# A nanobody against a HicB-like antitoxin

The target is a bacterial protein containing a HicB-like antitoxin domain.

Target sequence: MGKTRAYKVIFEPAEEGGYTVYVPSLPGCISEGDTYEEALANVKEAIKGWIEVSEQFGDEIPQSDVIVDVVEISLSDEQTA

Starting nanobody, numbered sequentially along the chain: QVQLVESGGGLVQPGGRLRLSCAASGFTFGIITMQWYRQSPGTERELVAAIAIKRGPQDYGDSVKGRFTISRDNAKTTVYLEMNSLKPEDTATYYCSAFNRGTFYWGRGTQVTVSS

Co-folded model of the target and the binder:
Amino acid sequence: MGKTRAYKVIFEPAEEGGYTVYVPSLPGCISEGDTYEEALANVKEAIKGWIEVSEQFGDEIPQSDVIVDVVEISLSDEQTA
Amino acid sequence: QVQLVESGGGLVQPGGRLRLSCAASGFTFGIITMQWYRQSPGTERELVAAIAIKRGPQDYGDSVKGRFTISRDNAKTTVYLEMNSLKPEDTATYYCSAFNRGTFYWGRGTQVTVSS
């Protein structure tokens, strides 16, 4: 059985400093911290808690199948043509 | 001692609105997040909304996105759930929770019934 589960997380720098973190595959699983390291530790705890509550209530745990990619775009100014 | 008290539930007609409150007390250290969950008879408990307390980012369950809004008032240590465009399927007991140091704390719940 799975000893380690992996979840993609997204860090967003906050305007006042620090980070907010959310887990796209786990609705409502969010956290924050004053540093990247603190936010990472906090989101790990949030994920564990989220899973524990879901298992306690017999809920289906979503698979972490979100795809994160980097897309490059060229911005054109149609007014210059 | 830690306590979460929900209020604001009741009977409302379809299309109506309600505002739930959850007053938190006894938390001397920073609560990381607070949440609203709901449960109808015979169903599993479902996440409705969550908010990170310090900076306020929010997340919502798919079934309520666009209709419900979570917010907080630091001065009152209170979290709110504004429910708009209510439907019969929103009928449930709504529970407030707080997450701190690996532990979920739960309120007793408040009933919301959407019926004509």

Every structure and outcome here reflects a computed view of the interface rather than a laboratory measurement.

## Round 1. Thr33Gly/Ile51Val/Lys54Leu

In the starting binder, Thr33 of CDR1 rests on target Ile30, which Ile51 of CDR2 only grazes. Binder Lys54 makes a backbone hydrogen bond to target Glu32 and a salt bridge with target Asp34. Engineered into this design, the mutations are predicted to loosen binding greatly.

No reliable pose emerges. Losing the threonine's packing and the lysine's charge may both matter, but their effects cannot be separated. The starting design remains the current lead.

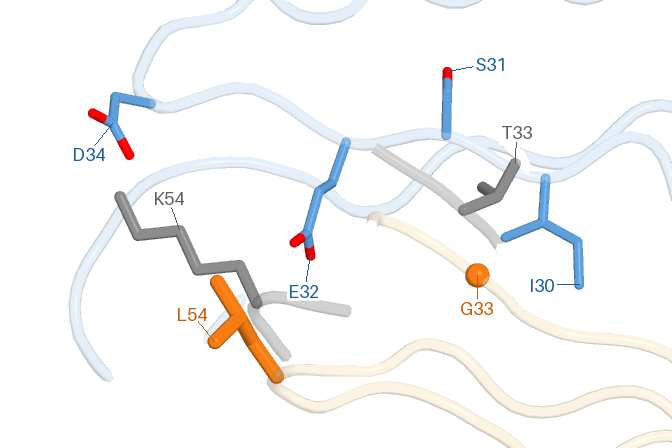
Lys54Leu and Thr33Gly, with old side chains gray, new ones orange, and target Ile30, Ser31, Glu32 and Asp34 blue. In every panel, a dashed line is a polar contact in that particular model; some don't hold up in repeat predictions, and the text doesn't count them.

## Round 2. Ile53Leu

Ile53, in CDR2, hydrogen-bonds through its backbone to target Glu32. The sequence containing Ile53Leu is predicted to bind more tightly and becomes the current lead.

Leucine keeps that bond, while binder Ile32 loses its contact with target Ser31. These contacts do not explain the gain.

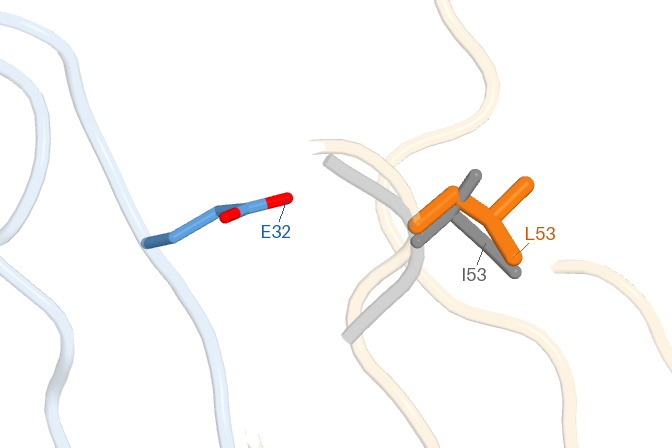
Ile53Leu beside target Glu32.

## Round 3. Ala52Val

The methyl group of Ala52, in CDR2, lies against target Glu32. Ala52Val leaves the binder's modelled hold looser than that of the current lead and is set aside.

Valine additionally reaches target Ile30, and framework Tyr37 gains hydrogen bonds to target Pro27 and Trp50. However, binder Ala50 leaves target Gly28 and Ile30, binder Leu53 loses its backbone bond, and framework Glu44 approaches the like-charged target Glu60. In this sequence context, the extra bulk appears to shift how the binder sits.

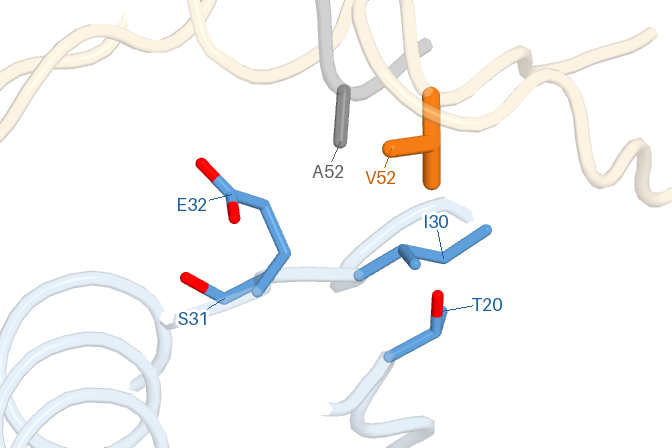
Ala52Val among target Thr20, Ile30, Ser31 and Glu32.

## Round 4. Ile32Leu/Pro57Gly/Gln58Thr

Here CDR1 and CDR2 change together. Binder Ile32 leans on target Asn42, binder Pro57 meets target Thr20, and binder Gln58 brushes target Ile30. Predicted binding is enhanced, and all three mutations enter the current lead.

Leu32 stays against target Asn42, while Gly57 and Thr58 make only glancing contacts. Nearby, binder Arg55 trades target Thr20 for Ala14, Gly18 and Tyr19. Replacing rigid proline with flexible glycine may let the arginine settle differently, although no mutation can be credited alone.

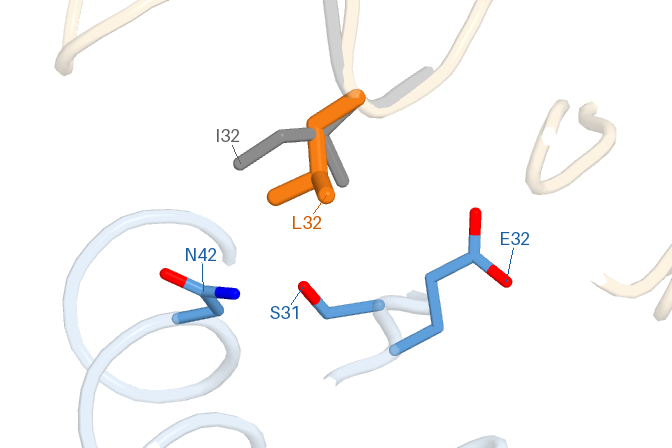
Ile32Leu with target Ser31, Glu32 and Asn42.

## Round 5. Leu53Met

Binder Leu53 engages target Glu32 through a backbone hydrogen bond. Built into the current lead, Leu53Met is expected to preserve binding at about the same strength, and it is not adopted.

Methionine makes the same bond. A main-chain contact can plausibly tolerate an exchange between hydrophobic side chains of similar size.

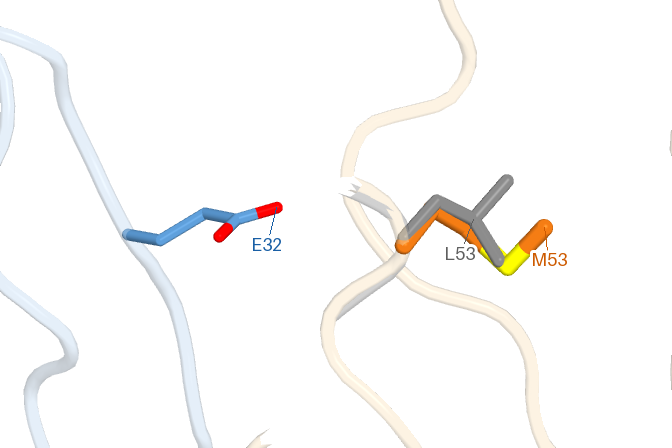
Leu53Met next to target Glu32.

## Round 6. Leu32Tyr/Ala50Val/Gly102Lys

Binder Leu32 contacts target Asn42, Ala50 of CDR2 sits against target Gly28 and Ile30, and Gly102 of CDR3 skims target Glu45. The sequence containing these mutations binds far more loosely in the prediction, so the current lead stands.

The variant cannot be placed with confidence. Each replacement adds bulk, and crowding is a reasonable suspicion, particularly where the small alanine faces a target glycine.

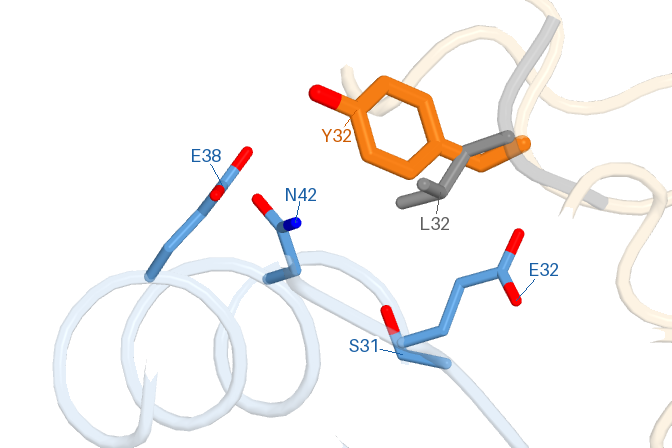
Leu32Tyr with target Ser31, Glu32, Glu38 and Asn42.

## Round 7. Ala50Tyr/Phe99Ser/Arg101Lys

Binder Ala50 nestles against target Gly28 and Ile30. In CDR3, Phe99 covers target Glu45 and Ala46, and binder Arg101 just reaches that glutamate. The combination leaves the computed hold much looser and is discarded.

There is no dependable pose to inspect. Tyrosine may overfill a close-fitting site while serine strips aromatic surface from another, and either could account for the loss.

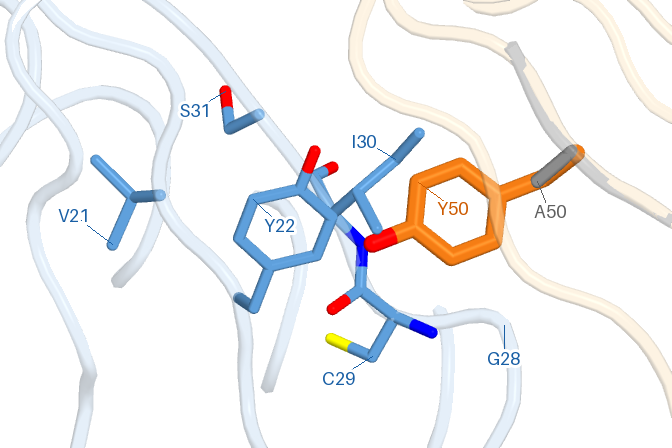
Ala50Tyr, laid onto the earlier design's pose, near target Tyr22, Gly28, Cys29 and Ile30.

## Round 8. Thr58Phe

Here Thr58Phe is examined, at a CDR2 position that lightly touches target Tyr22 and Ile30. Predicted binding is essentially unaffected, and the current lead keeps threonine.

Phenylalanine merely grazes target Ile30. A larger hydrophobic group generally helps only when it becomes buried, which seems not to happen here.

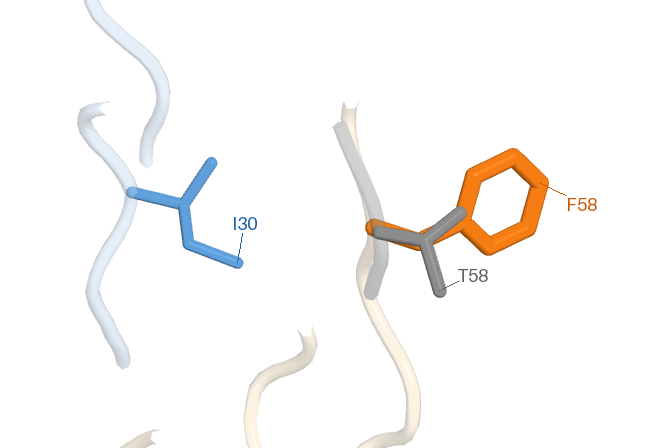
Thr58Phe beside target Ile30.

## Round 9. Ala52Val/Leu53Met/Gly102Tyr

Binder Ala52 rests on target Glu32, binder Leu53 bonds to it through the backbone, and binder Gly102 hardly meets target Glu45. Introduced together, the mutations tighten modelled binding, and the variant becomes the current lead.

Val52 now spans target Thr20, Ile30, Ser31 and Glu32, with the backbone bond of binder Met53 intact. Tyr102 finds no steady partner, but binder Arg101 gains a hydrogen bond to target Asn42. Valine was unfavorable in round 3 and methionine neutral in round 5, so context seems to matter. The accompanying mutations, or those from round 4, may let valine fit without displacing its neighbors.

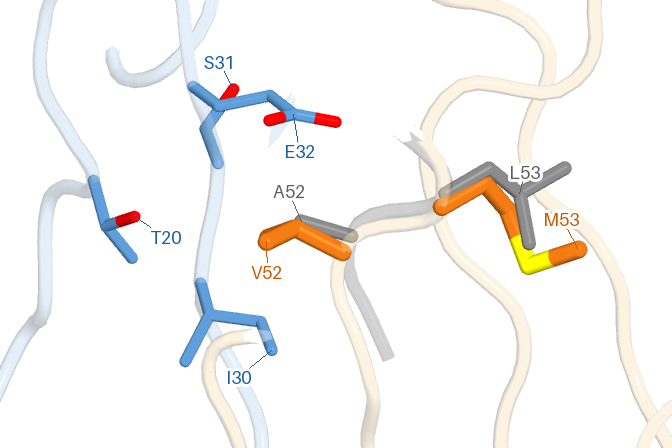
Ala52Val and Leu53Met with target Thr20, Ile30, Ser31 and Glu32.

## Round 10. Arg55Asn/Arg101Gly/Phe104Ile

Arg55 of CDR2 lies on target Ala14 and Gly18, hydrogen-bonds to the backbone of target Gly17 and Gly33, and forms salt bridges with target Glu32 and Asp34. In CDR3, Arg101 bonds to target Asn42, and Phe104 presses on target Gly49 and Val53. The mutated sequence is predicted to bind far more loosely and is dropped.

No convincing complex results, probably because interactions with the target's acidic patch and its helix are disturbed at once.

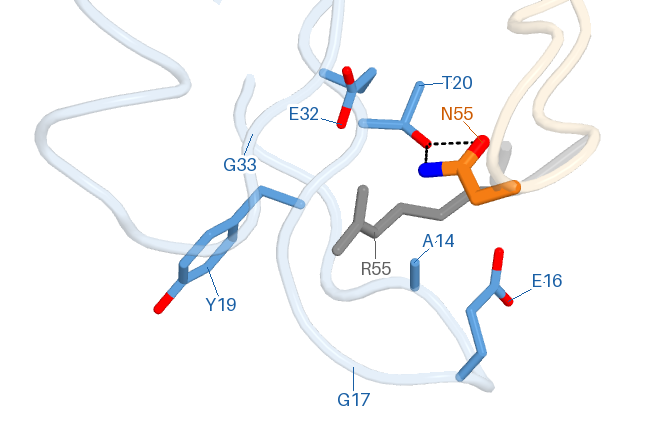
Arg55Asn near target Ala14, Glu16, Gly17, Glu32 and Gly33.

## Round 11. Thr33Asp/Arg55Ser/Thr58Asn

Binder Thr33 abuts target Ile30, binder Arg55 pairs with target Glu32 and Asp34, and binder Thr58 brushes target Tyr22. These mutations leave the expected hold far looser than that of the current lead, which is retained.

The pose is again uncertain. Removing a positive charge and adding a negative one probably suits this acidic surface poorly, especially with aspartate facing a hydrophobic residue.

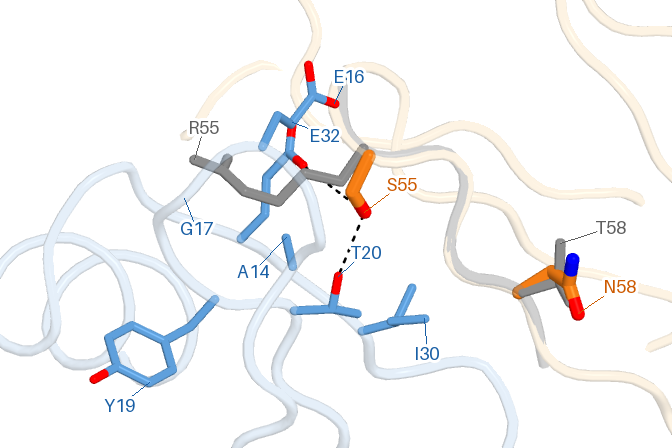
Arg55Ser and Thr58Asn with target Ala14, Glu16, Thr20, Ile30 and Glu32.

## Round 12. Arg55Tyr

Here binder Arg55, which links the target's Gly17 region to its Glu32 and Asp34, is changed alone. Computed binding is sharply diminished, and arginine stays.

Tyrosine still lies against target Ala14, Glu16, Gly18, Tyr19 and Glu32, and hydrogen-bonds to target Asp34. Yet the arginine's salt bridges and backbone bonds vanish, binder Met53 loses its backbone bond, and binder Ala50 lifts away. Broad aromatic packing apparently cannot replace a charged group rich in hydrogen-bond donors.

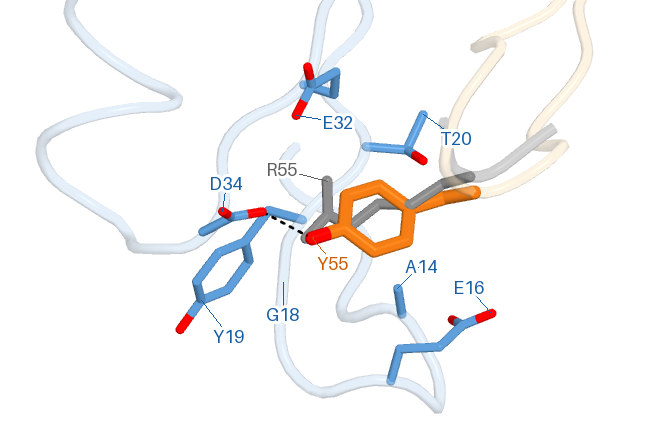
Arg55Tyr among target Ala14, Glu16, Gly18, Tyr19, Glu32 and Asp34.

## Round 13. Phe99Ser

The ring of binder Phe99 lies over Glu45 and Ala46 on the target's helix. Engineered into the current lead, Phe99Ser loosens predicted binding and is not kept.

Serine makes no lasting contact with the target. The cost seems local, as a small polar side chain cannot cover the surface that the ring does.

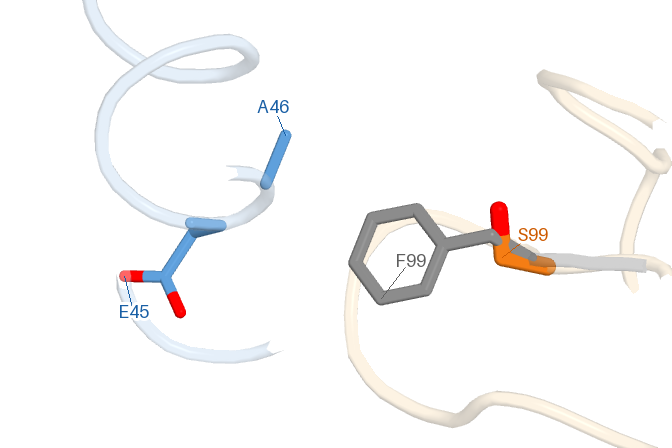
Phe99Ser opposite target Glu45 and Ala46.

## Round 14. Ile51Val/Met53Asn/Arg55Lys

Within CDR2, Ile51 grazes target Ile30, binder Met53 bonds through its backbone to target Glu32, and binder Arg55 forms salt bridges with target Glu32 and Asp34. The sequence containing these mutations is modelled as binding more loosely, leaving the current lead in place.

Val51 and Asn53 reproduce the old contacts. Lys55 pairs with target Asp34 but lacks the salt bridge to target Glu32 and the bond to target Gly33. Binder Lys54 also loses its salt bridge, and binder Val52 leaves target Thr20. Positive charge may recover only part of arginine's role, although the lysine is not tested alone.

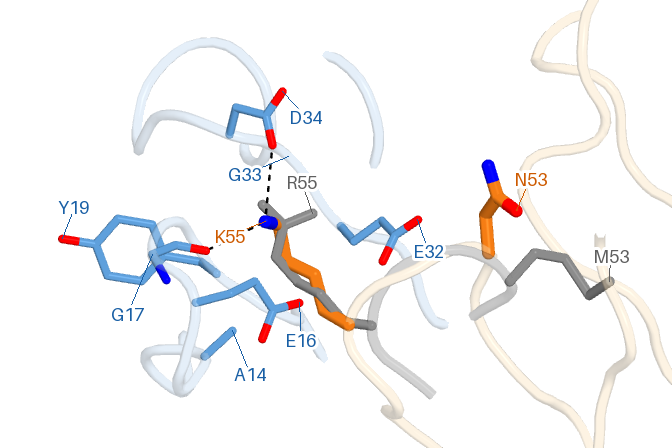
Arg55Lys and Met53Asn with target Gly17, Glu32, Gly33 and Asp34.

## Round 15. Val52Ala/Phe99Leu/Arg101Gln

Binder Val52 fits against target Thr20, Ile30, Ser31 and Glu32. Binder Phe99 covers target Glu45 and Ala46, and binder Arg101 bonds to target Asn42. The three mutations leave the predicted hold much looser, and none is carried forward.

Ala52 retains only target Glu32 and Leu99 only target Ala46, while Gln101 loses the hydrogen bond and scarcely reaches target Glu45. Thinner contact at every site probably adds up to the large loss.

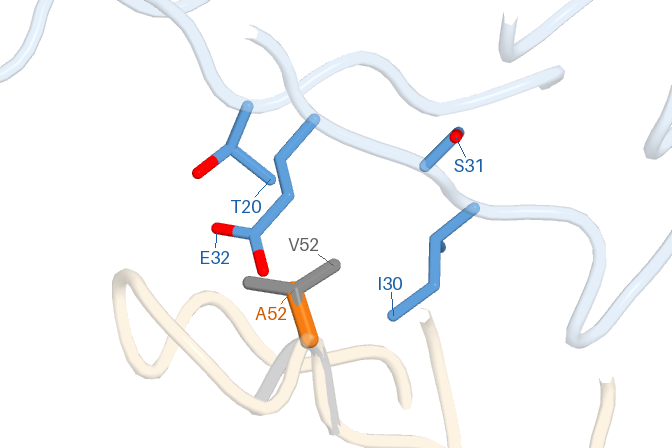
Val52Ala facing target Thr20, Ile30, Ser31 and Glu32.

## Round 16. Ile51Tyr/Asp59Met/Phe99Leu

Here the mutations span CDR2 and CDR3. Binder Ile51 skims target Ile30, binder Asp59 rests on that residue and hydrogen-bonds to the backbone of target Gly28, and binder Phe99 lies on target Glu45 and Ala46. Expected binding is greatly diminished, so the current lead is unchanged.

Tyr51 has no stable contact, Met59 moves to target Tyr22, and Leu99 meets target Ser31 and Ala46. Binder Thr33 and Tyr37 gain hydrogen bonds to the target's backbone, but binder Ala50 loses its packing. This suggests a shifted interface whose new contacts do not repay those lost.

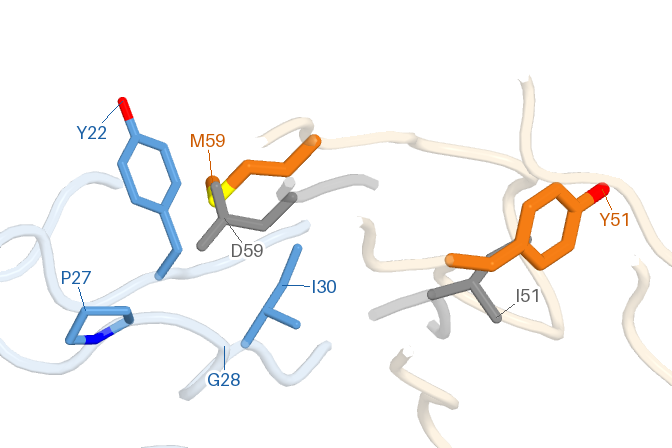
Asp59Met and Ile51Tyr with target Tyr22, Pro27, Gly28 and Ile30.

## Round 17. Val52Ile

Binder Val52 sits on strand residues Thr20, Ile30, Ser31 and Glu32 of the target. Placed in the current lead, Val52Ile is predicted to loosen binding severely, and valine is retained.

Isoleucine keeps those contacts except target Ser31. Binder Met53 and Lys54, however, lose their backbone bonds to target Glu32, and binder Ala50 leaves target Gly28. Framework Tyr37 gains the same hydrogen bonds as in round 3. One extra methylene group appears enough to pry CDR2 from the target strand.

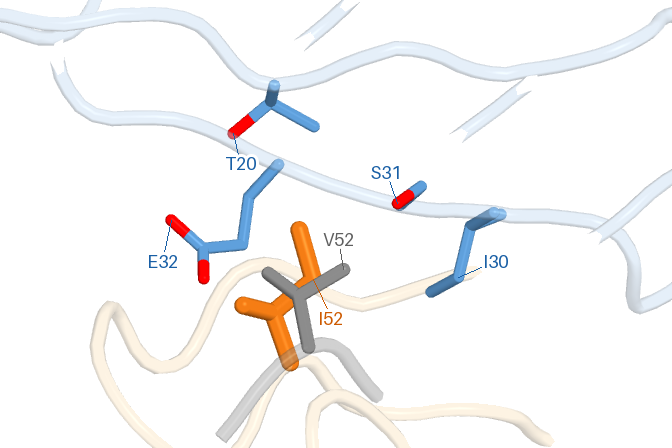
Val52Ile against target Thr20, Ile30, Ser31 and Glu32.

## Round 18. Thr33Lys/Ala50Lys/Arg55Tyr

Binder Thr33 and Ala50 both touch target Ile30, the alanine also meets target Gly28, and binder Arg55 engages target Glu32 and Asp34. The sequence containing these mutations is computed to bind far more loosely and is not taken up.

No trustworthy pose is found. Arg55Tyr was already very costly alone, and long, charged lysines probably fit poorly against the target's nonpolar Ile30.

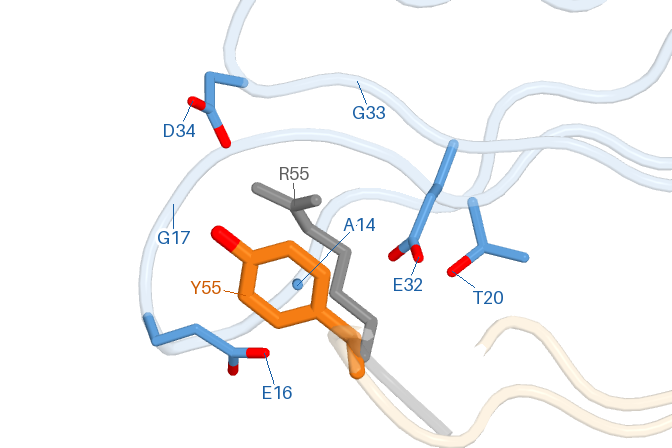
Arg55Tyr, laid onto the earlier design's pose, near target Glu16, Gly17, Glu32, Gly33 and Asp34.

## The final design

The best design is the lead from round 9, which differs from the start by Ile32Leu/Ala52Val/Ile53Met/Pro57Gly/Gln58Thr/Gly102Tyr. It is predicted to bind far better than the starting nanobody, with moderate confidence in the modelled interface.

Final sequence: QVQLVESGGGLVQPGGRLRLSCAASGFTFGILTMQWYRQSPGTERELVAAIVMKRGGTDYGDSVKGRFTISRDNAKTTVYLEMNSLKPEDTATYYCSAFNRYTFYWGRGTQVTVSS

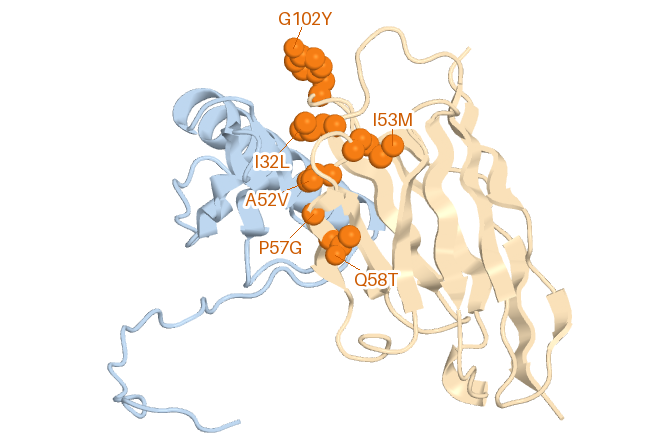
The whole final complex, with the target pale blue, the binder pale orange, and side chains that differ from the start as orange spheres.

## What this target wants from a binder

The predictions favor a CDR2 seated closely against the target strand around Ile30 and Glu32, with binder residues 53 to 55 supplying backbone hydrogen bonds. Binder position 55 prefers arginine, which pairs with target Glu32 and Asp34 while binder Lys54 reinforces the charge match. Leucine or methionine suits position 53. Position 52 needs a small hydrophobic side chain: valine fits in the final context, whereas isoleucine appears too large.

On the target's helix, the favored binder places aromatic rings at Phe99, Phe104 and framework Trp106, although only Phe99 is tested alone. It also keeps its own Thr33, Ala50 and Asp59 against the patch around target Gly28 and Ile30, on evidence from combined mutations. Binder position 58 is more forgiving, accepting threonine or phenylalanine.

The predictions argue against replacing binder Arg55 or shrinking binder Phe99 and, less directly, against bulk at position 50 or charge at position 33. They also disfavor new contacts that come at the expense of the CDR2 backbone bonds or the close fit of binder Ala50.